# Reading an antibody interface with a Bacteroidota nuclease

The target is an SNase domain-containing nuclease from Bacteroidota: MNKAYKYFFILLVSVIVAYYNSGKDEAELSGFMPVARIVDGDTFWAEDGSKKGVKIRLIGVDAPETRNGNNKKIGFYGQEAKAYLTDLLANQEVRLEYGVDSLDRYGRVLAYVYLSDGTFVNEELIKNGFARVLSIPPNIKYADDFVSYEREARESNLGLWQRESE

The starting binder is an antibody Fv with these variable domains: VH: QVQLVQSGAEVRKPGASVKVSCKASGDTFSSYAYSWVRQAPGQGLEWMGSIVPFNGNKAYAQKFQGRVTITADESTSTAYMELSSLRSEDTAIYYCAREADEFYGLESWGKGTLVTVSS VL: DIQMTQSPSTLSASIGDRVTITCRASEGISYALAWYQQKPGKAPKLLIYKADNLESGAPSRFSGSGSGTDFTLTISSLQPDDFATYYCQQDGTKEFTFGGGTKLEIK

A model of the two together, with the target as the first chain:
Amino acid sequence: MNKAYKYFFILLVSVIVAYYNSGKDEAELSGFMPVARIVDGDTFWAEDGSKKGVKIRLIGVDAPETRNGNNKKIGFYGQEAKAYLTDLLANQEVRLEYGVDSLDRYGRVLAYVYLSDGTFVNEELIKNGFARVLSIPPNIKYADDFVSYEREARESNLGLWQRESE
Amino acid sequence: QVQLVQSGAEVRKPGASVKVSCKASGDTFSSYAYSWVRQAPGQGLEWMGSIVPFNGNKAYAQKFQGRVTITADESTSTAYMELSSLRSEDTAIYYCAREADEFYGLESWGKGTLVTVSS
Amino acid sequence: DIQMTQSPSTLSASIGDRVTITCRASEGISYALAWYQQKPGKAPKLLIYKADNLESGAPSRFSGSGSGTDFTLTISSLQPDDFATYYCQQDGTKEFTFGGGTKLEIK
């Protein structure tokens, strides 16, 4: 191997190693991941091939709280939102579309989530009244669509909107 | 009710480092995120960074990136903030604060630690 | 980064007055906004989270409103205990951002 090919090979290997040291890129390259455990109405674990798995936070949505005992009241419809996500993701694999920011301050992956049949999980939560829209820059790709679907869910008194009439 | 007990006031010279502690009493330390917020005399609040003790995940304000190190010790329920290469403008009260969950605000605050940087 | 512009910087008011303080975000943050009260020599105290949720133990005369970029803290009938500095804070992005504060003074 002449000197020129030797330096080219070393450079190529260095680039490949840099790519493989990116945990985020590794998860995206796997395609569909099995769902492992539901945390609450907007957060779950998926199996990404690592020992720990990946904790995923659904972008653009905010589900009601499901726990009491952290100085905040349990949110209305929180258990229902968790149950809905549990049923929707039961025995499923998911594909992730990462946000512009793909990690949050808590170490969760920020993603738009799809089932193998094309179901857009983030959108389904909003359409059926299991989450409010919470769109924060830069992760605003579907914000306008989500606002429209939230309005329709509210006007139809779906899910968490059942108690809005006071 | 959780209490956040901070270490005592510190005096340092420019170029030195300071490490402030924040001990949580009460319930589960590892279930919460802890932020550090400073306030220079007569000035507003400035967020410096945070840690999630459960998994060690950290975030730093860009202004302090490279000078601040935030750590946590689960065995003592204590968060730490270390600020290096101190300057006179780093003279401030340094608060630790806890959040119970995302978007629920900084619900509990320590009493603050005065750090004075002077020649 | 999300810039938080708070106004007014200083506000004089009398006991019994209705007081409003405003906060503007440089980009839309939905309802990811908290309000804090700080008295001299004391740590800040959480009043409002998610724009309009009153923290447990905060007086009912405090209320929050708004979403997107424009937010308001209202004190319906000012009491002596309410003379303090008030801060808004966005908590939607990785880097939390505080407003510059509003000092609420007697008269």
């Amino acid at each position: 191997m002449n000197k020129a090919y030797k330096y080219f090979f070393i450079l190529l290997v260095s680039v490949i190693v840099a790519y493989y040291n990116s945990g985020k890129d590794e998860a995206e390259l796997s395609g569909f991941m099995p769902v492992a455990r539901i945390v609450d109405g907007d957060t779950f674990w998926a199996e990404d091939g690592s020992k720990k798995g990946v904790k995923i936070r659904l972008i653009g949505v905010d589900a009601p709280e499901t726990r009491n005992g952290n100085n905040k009241k349990i949110g209305f419809y929180g258990q229902e939102a968790k149950a809905y996500l549990t049923d929707l993701l039961a025995n499923q694999e998911v594909r992730l579309e990462y946000g512009v920011d793909s990690l949050d301050r808590y170490g969760r992956v920020l993603a738009y989530v799809y089932l193998s049949d094309g179901t857009f999980v983030n959108e389904e939560l909003i359409k059926n009244g299991f989450a409010r829209v919470l769109s924060i820059p830069p992760n605003i790709k579907y914000a306008d669509d989500f606002v429209s679907y939230e309005r329709e869910a509210r006007e139809s008194n779906l899910g968490l909107w059942q108690r809005e009439s006071e | 009710q959780v209490q956040l007990v901070q270490s005592g006031a510190e005096v340092r010279k420019p170029g030195a480092s300071v490490k402030v502690s924040c001990k949580a009493s009460g319930d589960t330390f590892s279930s919460y995120a802890y932020s550090w917020v400073r306030q220079a005399p007569g000035q507003g609040l400035e967020w410096m960074g945070s840690i999630v003790p459960f998994n060690g995940n950290k975030a730093y304000a860009q202004k302090f990136q490279g000078r601040v190190t935030i750590t946590a010790d689960e065995s003592t329920s204590t968060a730490y903030m270390e600020l290096s290469s101190l300057r006179s403008e780093d003279t401030a009260i340094y608060y630790c604060a806890r959040e119970a969950d995302e978007f629920y605000g900084l619900e509990s605050w320590g009493k603050g630690t005065l750090v004075t940087v002077s020649s | 980064d999300i810039q938080m512009t708070q106004s007014p910087s200083t506000l004089s008011a009398s006991i019994g007055d209705r007081v409003t303080i405003t906060c503007r975000a440089s980009e839309g943050i939905s309802y990811a906004l908290a309000w804090y009260q700080q008295k001299p020599g004391k740590a800040p105290k959480l009043l409002i989270y998610k724009a309009d949720n009153l923290e447990s133990g905060a007086p009912s005369r405090f209320s929050g409103s708004g979403s997107g970029t424009d937010f308001t803290l209202t004190i319906s009938s000012l009491q002596p205990d309410d003379f303090a500095t008030y801060y808004c804070q966005q908590d939607g992005t990785k880097e939390f951002t505080f407003g510059g504060g509003t000092k609420l003074e007697i008269k």

The site consists mostly of loops. One carries target R105 and Y106, which are surrounded by heavy CDR-H2, heavy CDR-H3 and light CDR-L3. Another, target R132 to P137, offers hydrophobic side chains and exposed backbone, chiefly to the light chain. A charged stretch containing target D62, E65 and K72 meets both chains.

All effects on binding described here are predicted by computation, and neither they nor the structures have been measured. Numbering is sequential along each chain and follows no antibody scheme. Binder residues are marked heavy or light. Each mutant is made from and compared with the current lead, which at first is the starting design.

## Around target R105

The predicted effect of heavy A100P + light K94S on binding is neutral. Light K94, in CDR-L3, hydrogen bonds to the backbone of target L103 and lies against D104 and R105, whereas the shorter serine only grazes the latter two. In CDR-H3, heavy A100 rests on target N70, and proline exchanges that for a faint contact with target K72. The lost contacts seem dispensable, although the two mutations could offset each other. Neither is kept.

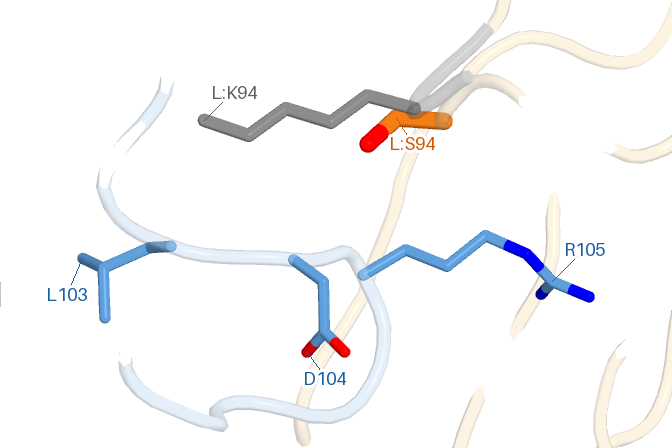
Light K94S beside target L103, D104 and R105, with the old side chain in gray, the new one in orange and target residues in blue. Here and below, any dashes link polar atoms that lie close in one sampled model; the text counts only contacts that most of the models share.

Here is the call for light F96L: predicted binding is flat. Both phenylalanine and leucine at this CDR-L3 position lie against target R105, suggesting that an aromatic ring is not required. Two hydrogen bonds disappear without evident cost, from heavy S50 to target R105 and from light S30 to the backbone of target S135. The current lead stays.

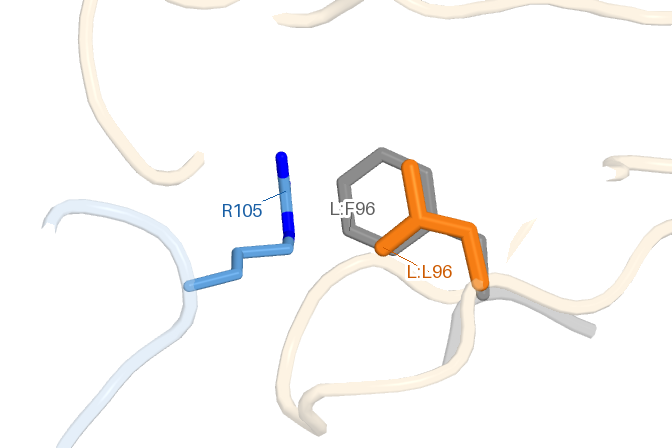
Light F96L next to target R105.

With heavy N57R + light Y49S installed, the Fv is expected to be a far inferior binder. Heavy N57, in CDR-H2, hydrogen bonds to the backbone of target R105 and touches Y106 and G107. Arginine gives up that bond and lies against target L103 and G107. In the framework, serine at light 49 loses the tyrosine's contact with target K72.

Heavy A59 also parts from target R105, and light S30 loses its backbone bond. A long cation may be a poor substitute for a compact amide, but either mutation could be responsible, and both are dropped.

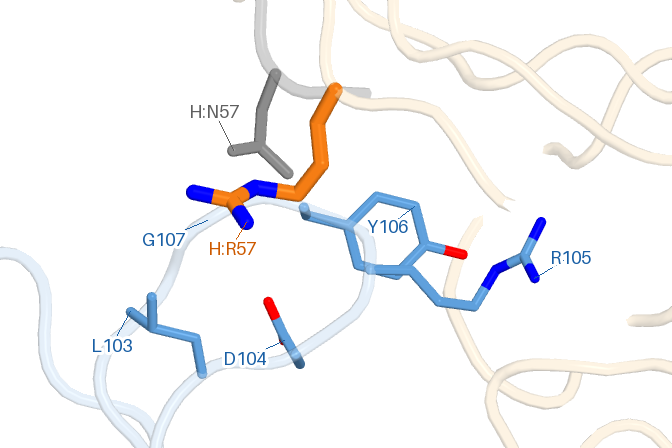
Heavy N57R along the target loop from L103 to G107.

## The light chain's contacts with target P137 and K72

The modelled effect of light G28D + light G92F on binding is strongly negative. Both glycines, in CDR-L1 and CDR-L3 respectively, only skim the target. The aspartate finds no lasting partner, while the phenylalanine presses on target S135, I136 and P137, and heavy F103 gains contact with target I136.

In exchange, light E27 leaves target P137, and light S30 loses both target L134 and its bond to S135. The added ring may displace CDR-L1, though its effect is not isolated. New hydrophobic contact does not guarantee a better design, and this pair is discarded.

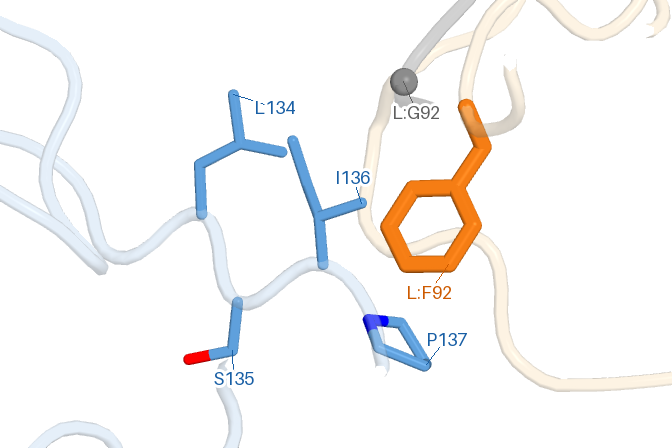
Light G92F beside target L134, S135, I136 and P137.

For light Y49Q, the prediction is that binding is sharply down. The framework tyrosine lies against target K72, but glutamine scarcely reaches it, and the salt bridge from light E55 to that lysine disappears too. A broad ring plausibly steadies the flexible lysine near its acidic partner in this design, which would also fit the earlier mutant with serine here. Light Y49 stays.

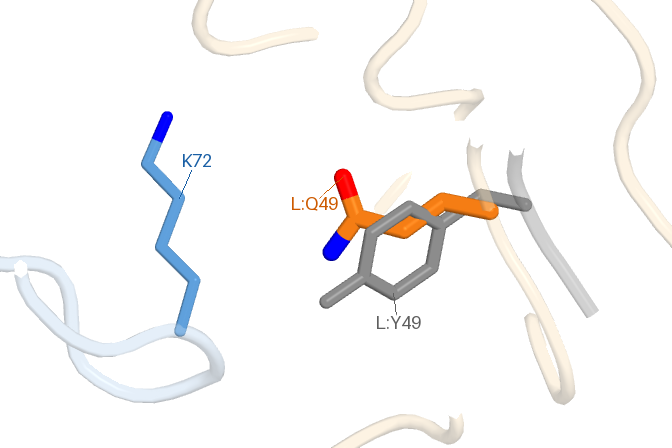
Light Y49Q next to target K72.

## CDR-H3 and the charged stretch

With heavy Y104R installed, the Fv is predicted to be a superior binder. The CDR-H3 tyrosine touches target E65 and K72. Arginine keeps the E65 contact and brings positive charge to an acidic neighborhood, which may explain the gain, although it forms no salt bridge.

There are apparent costs: the arginine is near the like charge of target K72, and light Y49 loses contact with that lysine, so holding it is not always necessary. Light S30 meanwhile switches its backbone bond from target S135 to V133. This mutant becomes the current lead.

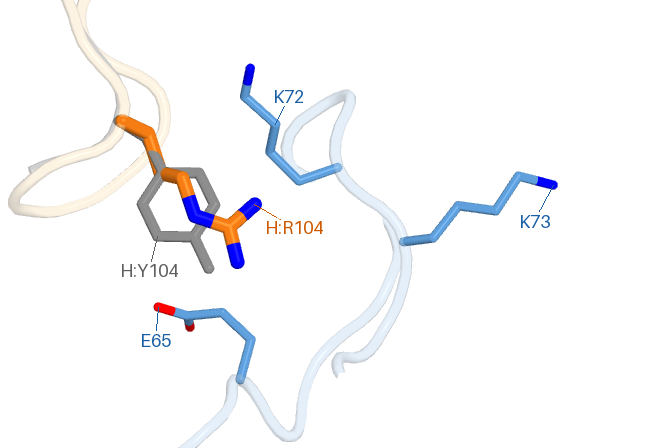
Heavy Y104R with target E65, K72 and K73.

The computed effect of heavy A100Y + heavy F103L on binding is positive. Heavy position 100 stays peripheral, trading a glancing contact with target K72 for one with R67. Leucine at heavy 103 sits on target L134 as phenylalanine did. Two leucines are a reasonable hydrophobic match, but the contacts do not explain the gain or show which mutation supplies it. Both join heavy Y104R in the current lead.

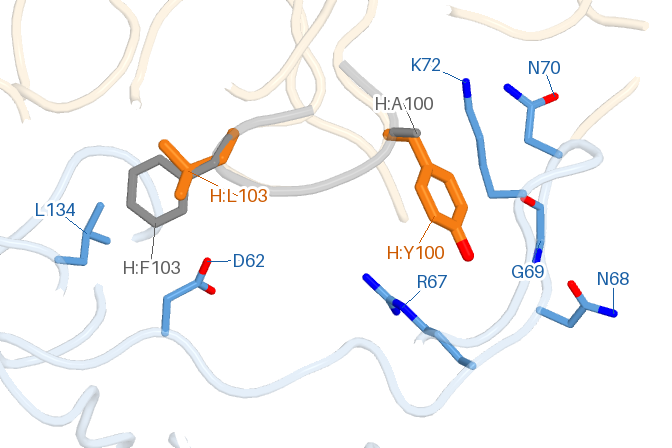
Heavy A100Y + heavy F103L with target residues including R67, N70, K72 and L134.

The call for heavy V52P + heavy R104K is that predicted binding is down. Locally the lysine looks attractive, making a salt bridge to target E65 and a hydrogen bond from its backbone to target K72. Heavy Y32 also gains a bond to target N70, and the proline in CDR-H2 preserves valine's contact with target Y106.

However, target R105 loses its contacts with heavy W47, S50 and N57, while heavy D101 and E102 approach the like charges of target D40 and D62, respectively. Proline may distort CDR-H2, though the pair cannot establish that. Neither mutation is carried forward.

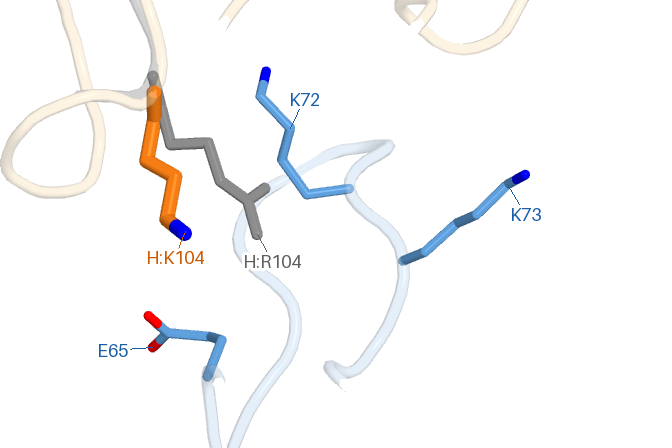
Heavy R104K with target E65, K72 and K73.

With heavy Y100V + light E55Q installed, the Fv is expected to be a roughly equivalent binder. Valine loses the tyrosine's slight touch on target R67. Light E55, in CDR-L2, no longer has a stable target partner in the current lead, and glutamine finds none either. Both positions appear to contribute little directly, and the current lead is unchanged.

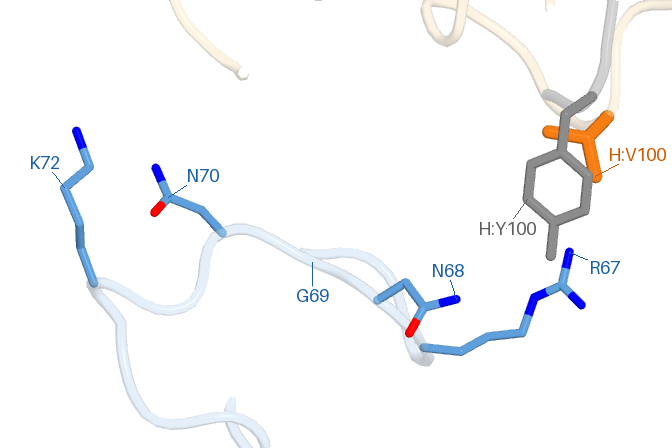
Heavy Y100V near target R67, N68, G69, N70 and K72.

## CDR-L1 and the loop around target L134

The predicted effect of light I29L on binding is neutral. Either isomer only brushes target S135 and I136, so moving the side chain's branch changes little at the interface. Elsewhere, target R105 loses its hydrogen bond with heavy S50 and gains one with the backbone of light T93. The mutation is not retained.

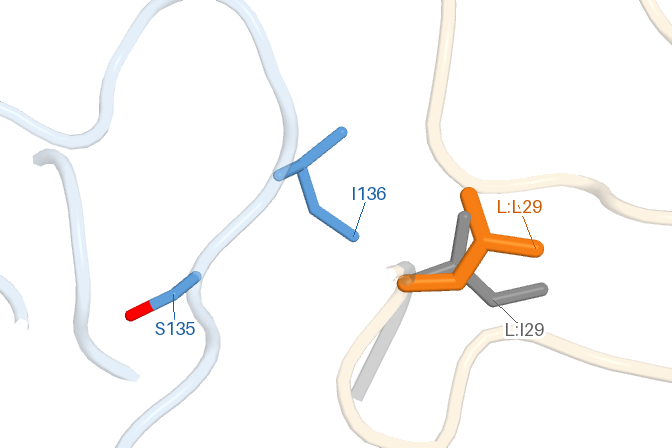
Light I29L beside target S135 and I136.

Here is the call for light I29F + light Y31N: modelled binding is far down. Light Y31 hydrogen bonds to target D62 and spreads across D62, R132 and L134, while asparagine keeps only a faint touch on L134. Phenylalanine at light 29 adds bulk but merely grazes target S135 to P137.

Light S30 gains a bond between its backbone and that of target S135, and heavy S50 loses its bond to target R105. Removing the tyrosine without compensation may hurt, as may crowding within CDR-L1. The pair is set aside.

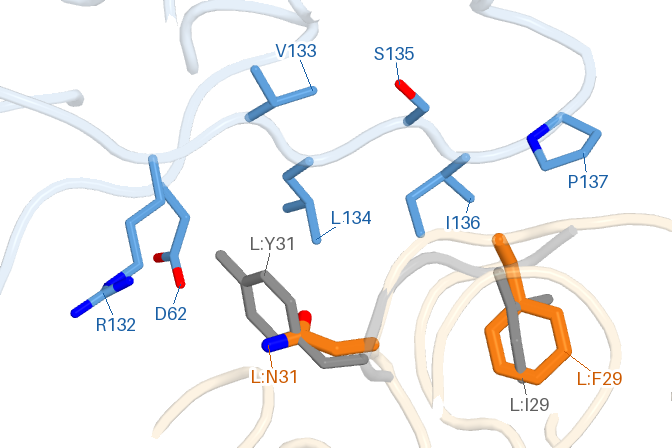
Light I29F + light Y31N with target D62 and the stretch from R132 to P137.

With light S30I installed, the Fv is predicted to be a much inferior binder. In the current lead, the serine touches target L134 and again hydrogen bonds to the backbone of S135. Isoleucine touches both residues but has no hydroxyl to offer, and the bond from heavy S50 to target R105 also goes.

The light F96L mutant loses both bonds with little predicted effect, so their loss alone is an incomplete explanation. More likely, a bulky branched group fits poorly against this backbone. Serine stays.

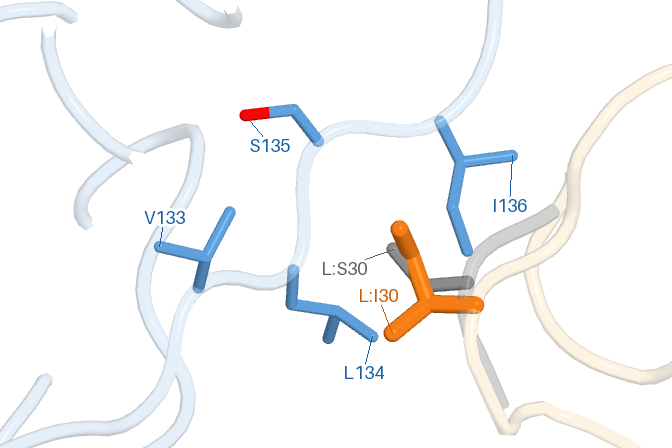
Light S30I against target V133, L134, S135 and I136.

The computed effect of light S30P + light E55M on binding is negative. Proline contacts target L134, S135 and I136 but gives up serine's hydrogen bond. Methionine, like the glutamate it replaces, has no lasting target contact. This points tentatively to light 30, where a second nonpolar replacement accompanies a decline despite wider contact. Both mutations are dropped.

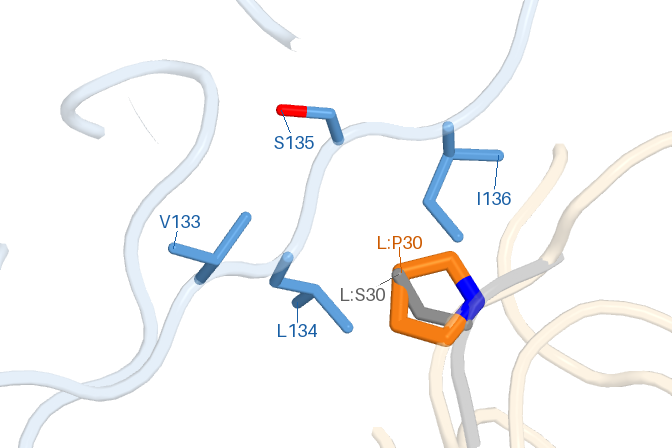
Light S30P against target V133, L134, S135 and I136.

## CDR-L3 and the heavy loops around target R105 and Y106

For light Y31E + light K94Y, the prediction is that binding is flat. Glutamate surrenders the contacts of light Y31 and only grazes target R132. Tyrosine at light 94 loses lysine's bond to target L103 but still lies against D104 and R105, and the backbones of light D91, T93 and Y94 all gain hydrogen bonds to target R105.

Heavy S50 loses its bond to that arginine, and heavy E102 nears the like charge of target D62. Gains in CDR-L3 may balance losses in CDR-L1, or light Y31 may matter less than its contacts suggest. The current lead stays.

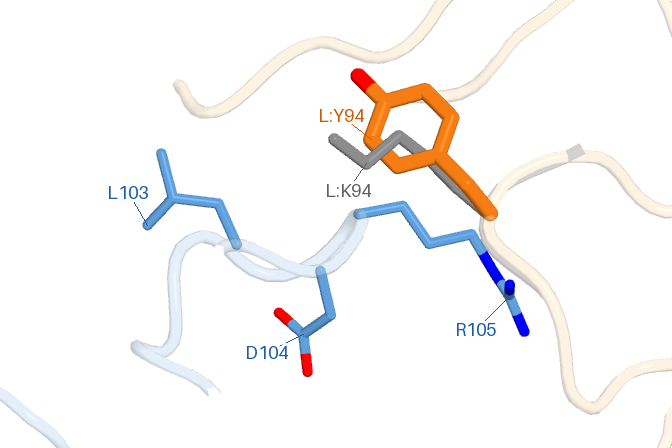
Light K94Y beside target L103, D104 and R105.

With light E27I + light F96Y installed, the Fv is expected to bind about equally well. Isoleucine in CDR-L1 keeps glutamate's contact with target P137. The tyrosine still rests on target R105 and adds hydrogen bonds to R105 and Y106, while the backbone of light T93 also bonds to that arginine.

Against this, heavy W47 and S50 lose target R105, and heavy E102 sits near acidic target D62 and D104. The changes look like an even exchange, and neither mutation is kept.

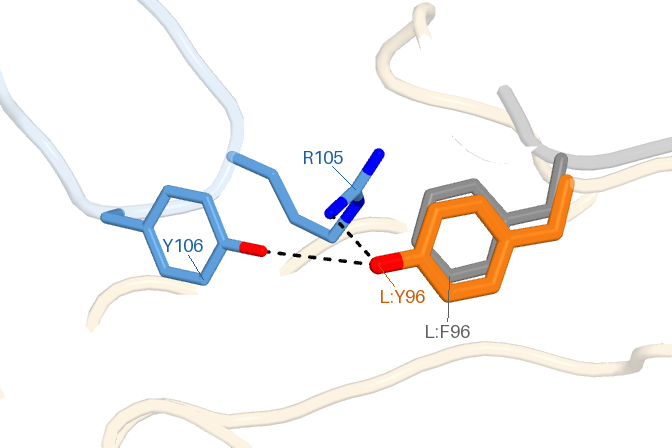
Light F96Y with target R105 and Y106.

The modelled effect of heavy D101G on binding is neutral. This CDR-H3 aspartate lies near target E65, and glycine removes that pairing of like charges while just brushing target Y106. The repulsion may be mild, or added loop flexibility may cancel the relief. The current lead keeps its aspartate.

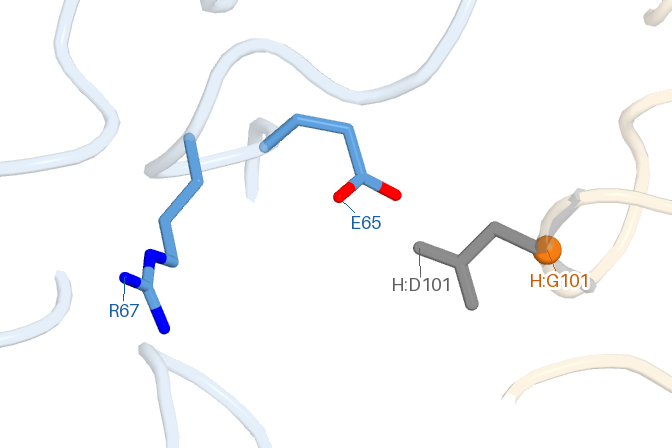
Heavy D101G near target E65 and R67.

The call for heavy N55L + light F96W is that predicted binding is down. Heavy N55, in CDR-H2, hydrogen bonds to the backbone of target Y106. Leucine's side chain cannot do so, and it only skims target K52 and Y106. Tryptophan maintains the contact of light 96 with target R105, but that arginine loses heavy W47 and its backbone bond with heavy N57. Either the missing amide or the larger ring could unsettle this pocket, and neither is adopted.

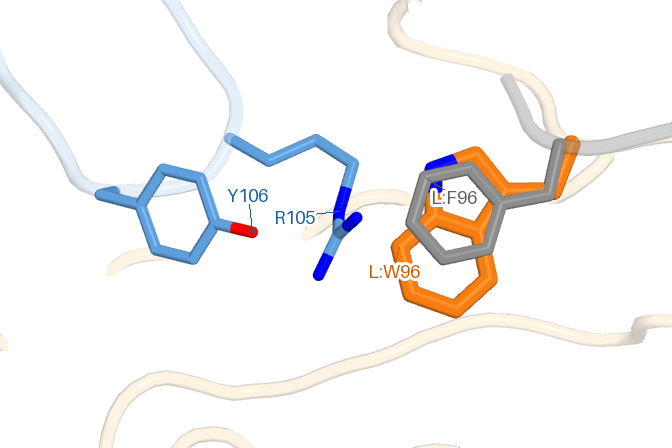
Light F96W with target R105 and Y106.

## The interface as a whole

The best design overall carries heavy A100Y + heavy F103L + heavy Y104R, with the light chain unchanged. It is predicted to bind better than the start, and its interface is modelled with confidence.

Its sequence is: VH: QVQLVQSGAEVRKPGASVKVSCKASGDTFSSYAYSWVRQAPGQGLEWMGSIVPFNGNKAYAQKFQGRVTITADESTSTAYMELSSLRSEDTAIYYCAREYDELRGLESWGKGTLVTVSS VL: DIQMTQSPSTLSASIGDRVTITCRASEGISYALAWYQQKPGKAPKLLIYKADNLESGAPSRFSGSGSGTDFTLTISSLQPDDFATYYCQQDGTKEFTFGGGTKLEIK

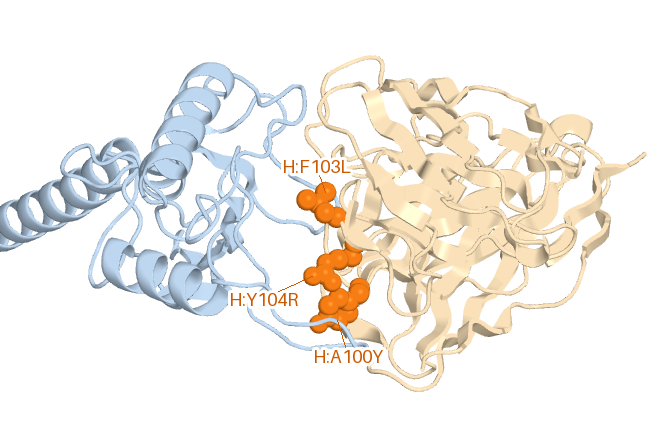
The whole final complex, with the target in pale blue, the binder in pale orange and side chains that differ from the start as orange spheres.

The predictions favor a binder that encloses target R105 and Y106, with compact amides at heavy 55 and 57 bonding to their backbone. Every mutant that loses the heavy N57 bond fares worse, though each carries two mutations. Heavy E99 forms a salt bridge with target R105, heavy E102 with target R57 and R108, and light K50 with target D62 and E65. These three are never varied, so their importance is inferred from structure alone.

In CDR-H3, the predictions favor arginine over tyrosine at heavy 104, beside target E65. They also favor leucine at heavy 103, against target L134, in combination with tyrosine at heavy 100, although the latter appears replaceable. On the light chain, they favor a small polar serine at 30 and tyrosine at 49, with weaker support for tyrosine at 31. Light 94 appears tolerant, and light 96 accepts leucine as well as phenylalanine.

The predictions argue against nonpolar replacements at light 30 and smaller polar ones at light 49. On the less certain evidence of paired mutations, they also discourage bulk at light 92, proline at heavy 52 and replacing the CDR-H2 asparagines. Across this site, they favor preserving the close fit to the target's backbone over simply adding contact.